# Side-chain changes in a minibinder against a bacterial DksA C4-type domain protein

The starting design is a 75-residue helical minibinder, modelled with its second and third helices against a bacterial DksA C4-type domain-containing protein. They cover the end of a target helix and the loop that follows it. All structures and binding effects here come from evaluating computer-built interfaces, not from measurement.

Target sequence: MPTPMSQWRARLESQRQEIQARIDKIRRDEQQETARGETDTAHEWENADVRDDLLAVAGRELRQVDAALQQIDLGTYGLCEVCEEPIAEKRLDALPFATRCIECAD

Starting binder: SPDEALLAILRVQIRALLREGVERGKPIEGARRAKELIDRTPGLSPEAREEILEFLAEAGEEFIRRRIERKRRAQ

Modelled complex:
Amino acid sequence: MPTPMSQWRARLESQRQEIQARIDKIRRDEQQETARGETDTAHEWENADVRDDLLAVAGRELRQVDAALQQIDLGTYGLCEVCEEPIAEKRLDALPFATRCIECAD
Amino acid sequence: SPDEALLAILRVQIRALLREGVERGKPIEGARRAKELIDRTPGLSPEAREEILEFLAEAGEEFIRRRIERKRRAQ
Repeated sequence: MPTPMSQWRARLESQRQEIQARIDKIRRDEQQETARGETDTAHEWENADVRDDLLAVAGRELRQVDAALQQIDLGTYGLCEVCEEPIAEKRLDALPFATRCIECAD
Repeated sequence: SPDEALLAILRVQIRALLREGVERGKPIEGARRAKELIDRTPGLSPEAREEILEFLAEAGEEFIRRRIERKRRAQ
């Protein structure tokens, strides 16, 4: 019995919420550092670099989730965007926002 | 209603685009073209637009399911 599309949508929407919460926490931590006057030391610059990297990772994941949700809206979820062949269900179970099969993922 | 007549026409056209995409081995392209058809159609109420987008998603899923089933039987 294949997983219903409503379950895939719910999993992706949950992941979107988790990613957004991570972004919000990173931004709250930045605000707390600023409020304490901790923005102009070498340690604060290293923290800002780490935050920027974490925000970039989270942003890429959010875009992938949104792309997968767009595939659901088109009825094409589960197909590789490059070769248009089915993505293995095991890959989608592990990574619901995957839009490329393992061979096309680079 | 006028929406019902327009929706009936769109459903036929959407299925034709999806079928052509699958027959060409390009189901994503077929779905994309069907979405473009919806986007270009004037006079859709918000309710009719939502209904036809749901139809596209459901029809796309059915064509993918049929494609997977045909591949399984061919093995």

Binder K26, just before helix 2, rests against target E84. Within that helix, P27 and I28 lie against target L79 and E84, with I28 also reaching T76 and making a backbone hydrogen bond to E84. Binder K35 leans on target L74.

On helix 3, A57 meets target D73, E61 meets target M5 and G75, and I64 covers target T76 and L79. Binder R67 and K71 both form salt bridges with target E85.

Each mutant is built on, and compared with, the best design so far, called the template.

## E29M

Binder E29, on helix 2, only grazes target E84. The calculation is indifferent to methionine here, so the starting design remains the template. M29 is just as peripheral, and removing a negative charge near E84 apparently is not enough to help.

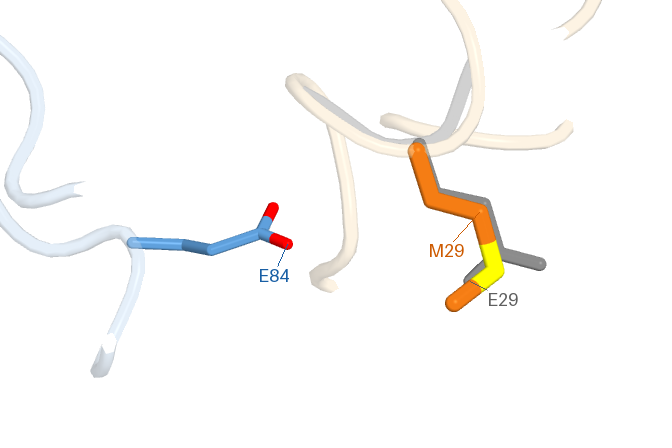
E29M beside target E84, with the old side chain in gray, the new one in orange and the target in blue. Throughout, dashed lines are the polar contacts of just the one model drawn; some don't hold up in repeat predictions, and the text doesn't count them.

## R33S/E61Q

Binder R33 has no lasting contact with the target, while E61 lies against target M5 and G75 and shares a backbone-to-backbone hydrogen bond with G75. The pair is favored by the calculation and becomes the template.

S33 also stays off the target. Q61 keeps the old contacts and adds hydrogen bonds to the backbone of target G75 and Y77. Unlike a carboxylate, an amide can donate hydrogen bonds to the exposed carbonyls of a loop. That is a plausible reason for the gain, though this mutant does not separate the two changes.

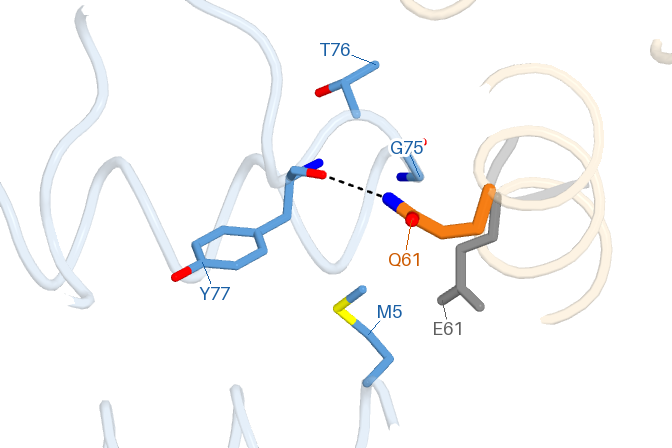
E61Q among target M5, G75, T76 and Y77.

## I28T/K35Y

Binder I28 sits against target T76, L79 and E84, and K35 against target L74. The calculation disfavors this mutant, and neither change is kept.

Y35 still meets L74. T28 retains the backbone hydrogen bond to E84 and adds another bond to that residue, but loses the packing isoleucine provided. The polar contact may be poor compensation for that nonpolar surface, although the tyrosine could also contribute.

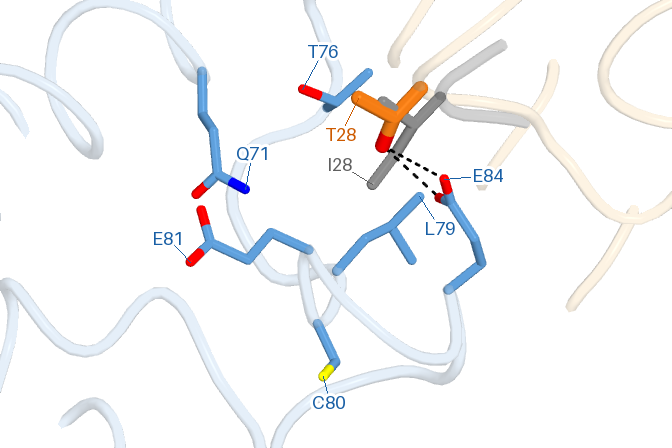
I28T with nearby target residues, including T76, L79 and E84.

## E29Q

Binder E29, at the fringe of target E84, now becomes glutamine. This change is favored and joins the template.

Q29 still only brushes E84, so the contacts do not explain the gain. Relief of charge repulsion cannot be the whole story, since methionine made no difference on the earlier template. A neutral but polar side chain may suit this edge position.

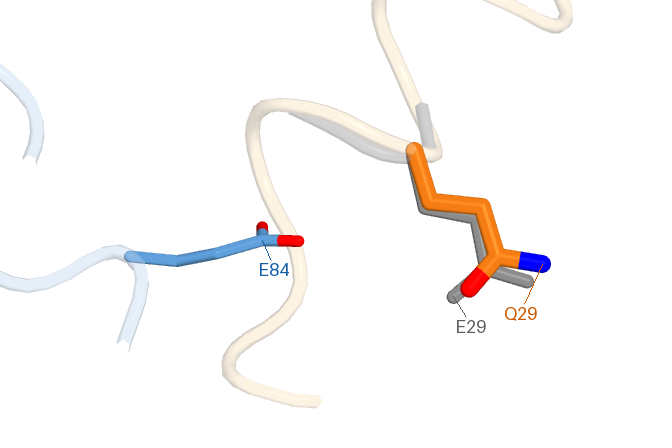
E29Q next to target E84.

## L56T/R67H/K71L

Binder L56 lightly touches target L74 and G75. R67 and K71 pair with target E85, and R67 also hydrogen-bonds to the backbone of E84. The calculation strongly disfavors the combination, so the template stands.

T56 skims L74, H67 makes no stable contact, and L71 settles on target P86. Both salt bridges are gone, as are binder Q61's hydrogen bonds to G75 and Y77. The penalty may therefore reflect a wider loosening of helix 3, with no single change clearly responsible.

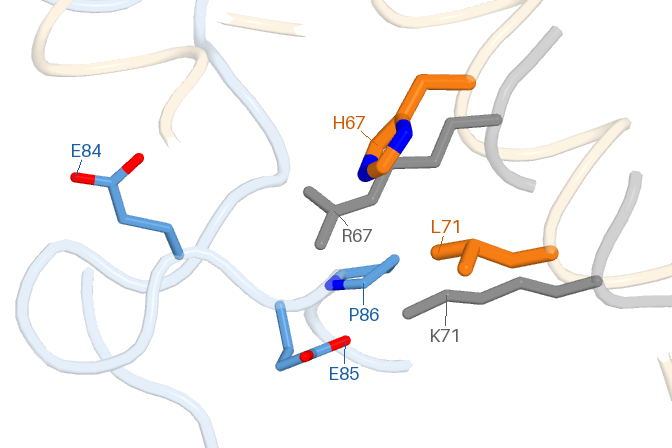
R67H and K71L near target E84, E85 and P86.

## I64A

Binder I64 covers target T76 and L79 from helix 3. Alanine is disfavored here and is dropped.

A64 makes only glancing contact with target G75 and L79. Binder A57 and K71 pick up contacts with target D73 and P86, respectively, but Q61 loses its side-chain bonds to the G75 and Y77 backbone. Isoleucine's bulk probably both buries the patch and helps keep Q61 in position.

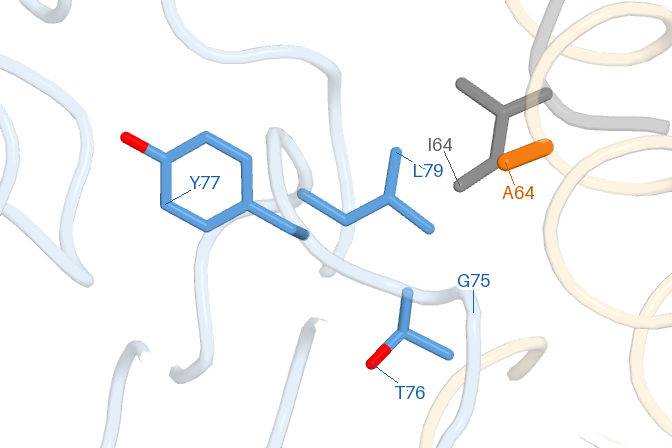
I64A facing target G75, T76, Y77 and L79.

## I28V/R65E/K71R

Binder I28 contacts target T76, L79 and E84, R65 has no regular partner on the target, and K71 pairs with target E85. This mutant is strongly disfavored, leaving the template as it is.

Locally, little is lost: V28 keeps the same partners, E65 stays off the target, and R71 keeps the salt bridge while reaching P86. Binder Q29 even gains a backbone hydrogen bond to E84. However, binder Q61 loses its packing against M5 and G75 and its side-chain bond to G75. That disturbance may matter, but it cannot be traced to one change.

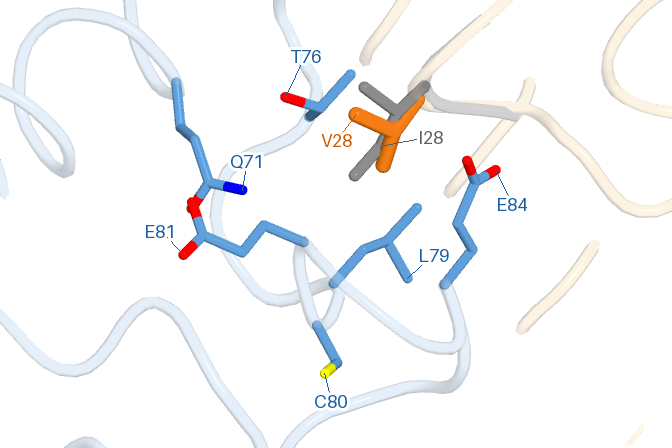
I28V from this triple mutant, with target residues including T76, L79 and E84.

## A16G

Binder A16 lies on helix 1, away from the interface. The calculation neither favors nor disfavors glycine, and the template keeps alanine. G16 does not engage the target either. Glycine generally makes a helix less stable, but no such cost is apparent in the predicted binding.

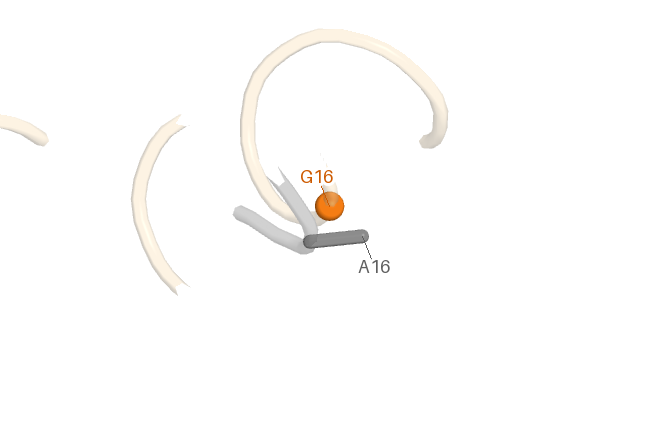
A16G, with no target residue near enough to draw.

## R32E/L56M/R67M

Binder R32 grazes target L74, and L56 grazes L74 and G75. R67 has its salt bridge to target E85 and its hydrogen bond to the E84 backbone. The calculation favors the set, and all three changes enter the template.

E32 remains marginal, while M56 now rests against L74. M67 gives up arginine's polar bonds and lies on target P86. Flexible, nonpolar methionine fits well against leucine and proline, and exposed salt bridges are often worth little because water competes for the charges. Better packing is a likely explanation, though each change's share is unknown.

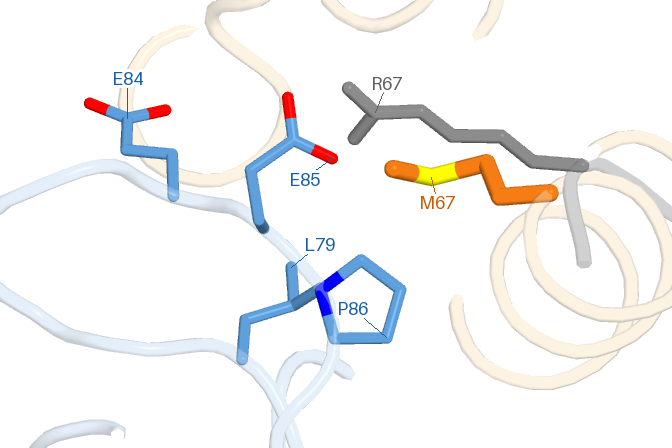
R67M alongside target L79, E84, E85 and P86.

## M67K

Binder M67, lying on target P86, changes to lysine, which returns a positive charge to this position. The result is disfavored, and methionine stays.

K67 finds no lasting partner and does not recover arginine's salt bridge. Binder I64 also loses contact with target T76. This suggests that nonpolar contact with the proline ring is worth more here than an unpaired charge.

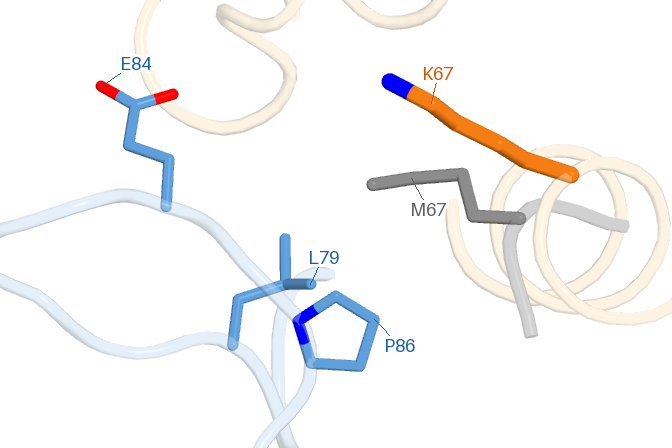
M67K near target L79, E84 and P86.

## I28V

Binder I28, against target T76, L79 and E84, is shortened by one carbon, this time with no accompanying change. The calculation disfavors valine, so the template retains isoleucine.

V28 has the same partners and the same backbone bond to E84, but binder Q61 loses its backbone-to-backbone bond with target G75. The smaller side chain may let the binder settle differently on the loop, with effects that reach helix 3.

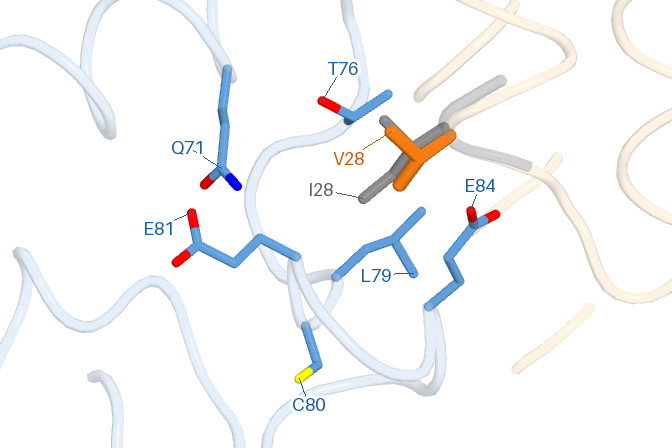
I28V as a single change, with target T76, L79, E84 and their neighbors.

## A31R/E32D

On helix 2, binder A31 sits against target L74, which E32 only brushes. This pair is heavily disfavored and is discarded.

The mutant cannot be placed reliably on the target, so its contacts are unknown. A long, charged arginine may not fit where alanine meets the leucine, and aspartate is less suited to a helix than glutamate. Either could contribute.

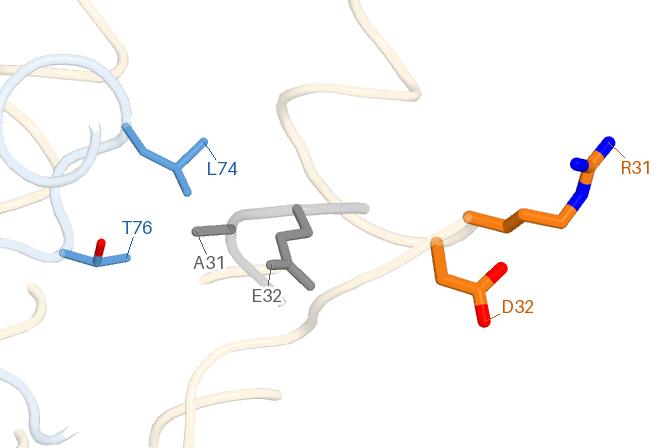
A31R and E32D laid onto the template's pose, beside target L74 and T76.

## A57S/Q61E

Binder A57 lightly touches the target from I72 through G75. Q61 lies against target M5 and G75 and hydrogen-bonds to the G75 and Y77 backbone. The calculation disfavors the mutant by a wide margin, and the template is unchanged.

S57 gains a hydrogen bond to the backbone of target I72. E61 keeps the packing but loses the hydrogen bonds, while binder A31 and M67 lose their hold on target L74 and P86. Together with R33S/E61Q, this points to the value of an amide at position 61, although both comparisons include a second change.

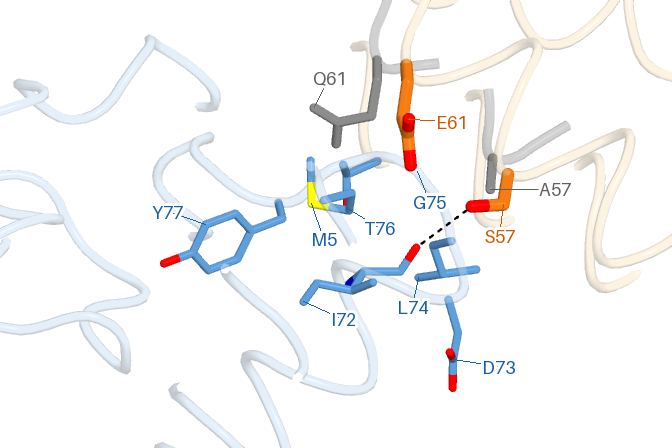
Q61E and A57S with target M5 and the stretch from I72 to Y77.

## I64G/I68V

Binder I64 covers target T76 and L79, and I68, one turn along, meets target P86. Shrinking both is strongly disfavored, and neither change carries forward.

V68 still reaches P86, but G64 no longer engages the target, and binder A31 loses its contact with target L74. Given the I64A result, the missing bulk at position 64 is a likely cause, perhaps compounded by glycine's flexibility or the smaller residue at 68.

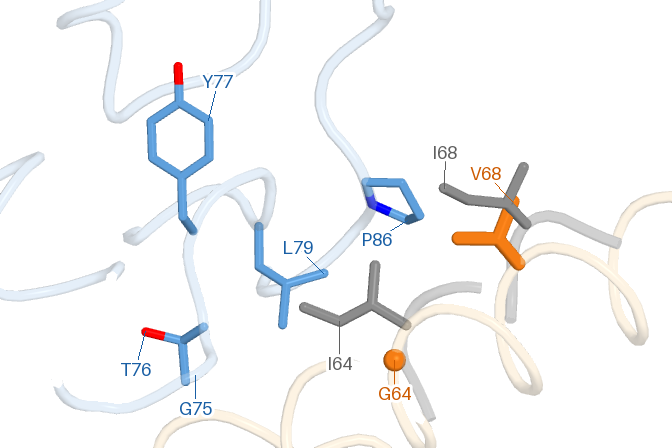
I64G and I68V opposite target G75, T76, Y77, L79 and P86.

## Q29N/K35L/Q61N

Binder Q29 skirts target E84, K35 leans on target L74, and Q61 contacts target M5 while bonding to the G75 and Y77 backbone. The calculation strongly disfavors these changes, so the template holds.

No trustworthy bound arrangement emerges. Asparagine keeps the amide but is one carbon shorter, so N61 might fall short of the loop backbone. That is conjecture, and the other two changes may matter as well.

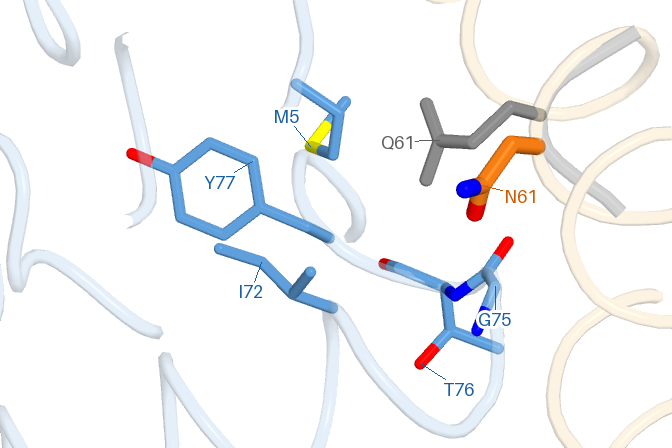
Q61N overlaid on the template's pose, with target M5, I72, G75, T76 and Y77.

## P27Y/Q29R/A31V

Binder P27 nestles against target L79 and E84, Q29 is at the edge of E84, and A31 meets target L74. This mutant is heavily disfavored and is not adopted.

Its position on the target is too uncertain to read contacts from. All three replacements are larger, so crowding along helix 2 is a reasonable guess, without singling out any one of them.

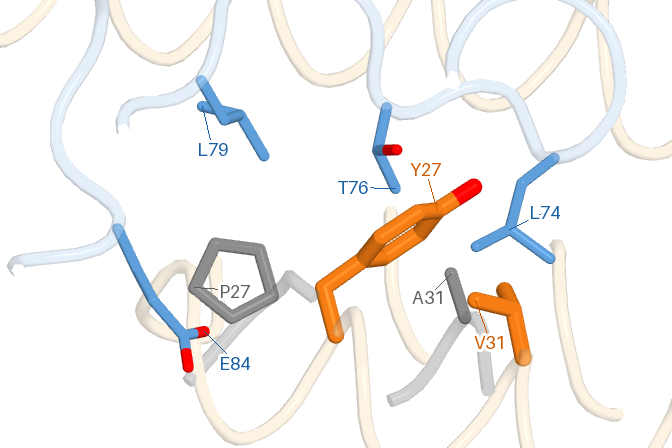
P27Y and A31V placed on the template's pose, near target L74, T76, L79 and E84.

## The resulting design

The best design is the template established by R32E/L56M/R67M. It carries E29Q/R32E/R33S/L56M/E61Q/R67M relative to the start, and the calculation strongly favors it over that design. Its interface is predicted with confidence.

Final binder: SPDEALLAILRVQIRALLREGVERGKPIQGAESAKELIDRTPGLSPEAREEILEFMAEAGQEFIRRMIERKRRAQ

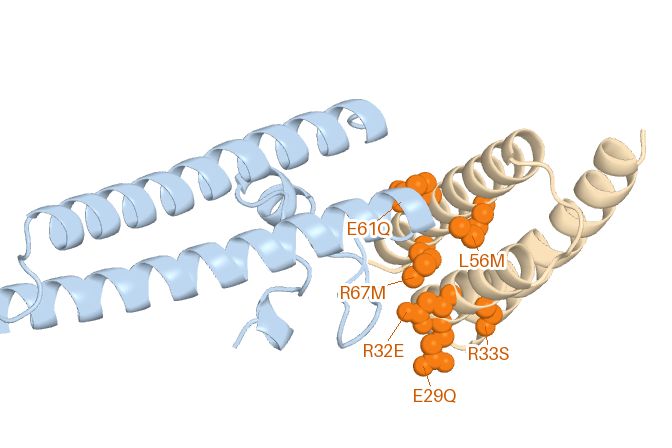
The final complex, with the target in pale blue, the binder in pale orange and the side chains that differ from the start as orange spheres.

## What this target wants from a binder

The predictions favor nonpolar cover over target L74, T76, L79 and P86, combined with hydrogen bonds to the loop backbone. Binder I28 and I64 cover T76 and L79, and single changes support keeping a full-sized isoleucine at each. At binder position 61, the favored designs have glutamine, whose amide reaches the backbone of target G75 and Y77.

At one end of the site, binder M67 and I68 meet target P86, with methionine preferred to lysine at 67. At the other, binder A31, K35 and M56 surround target L74. Binder K26, P27 and I28 lie against target E84, and glutamine is the preferred neighbor at position 29, for reasons the contacts leave open.

The predictions argue against trimming binder positions 28 or 64, or trading the methionine at 67 for an unpaired charge. With less certainty, because the changes come in groups, they also argue against glutamate or asparagine at 61 and larger side chains at 27 or 31.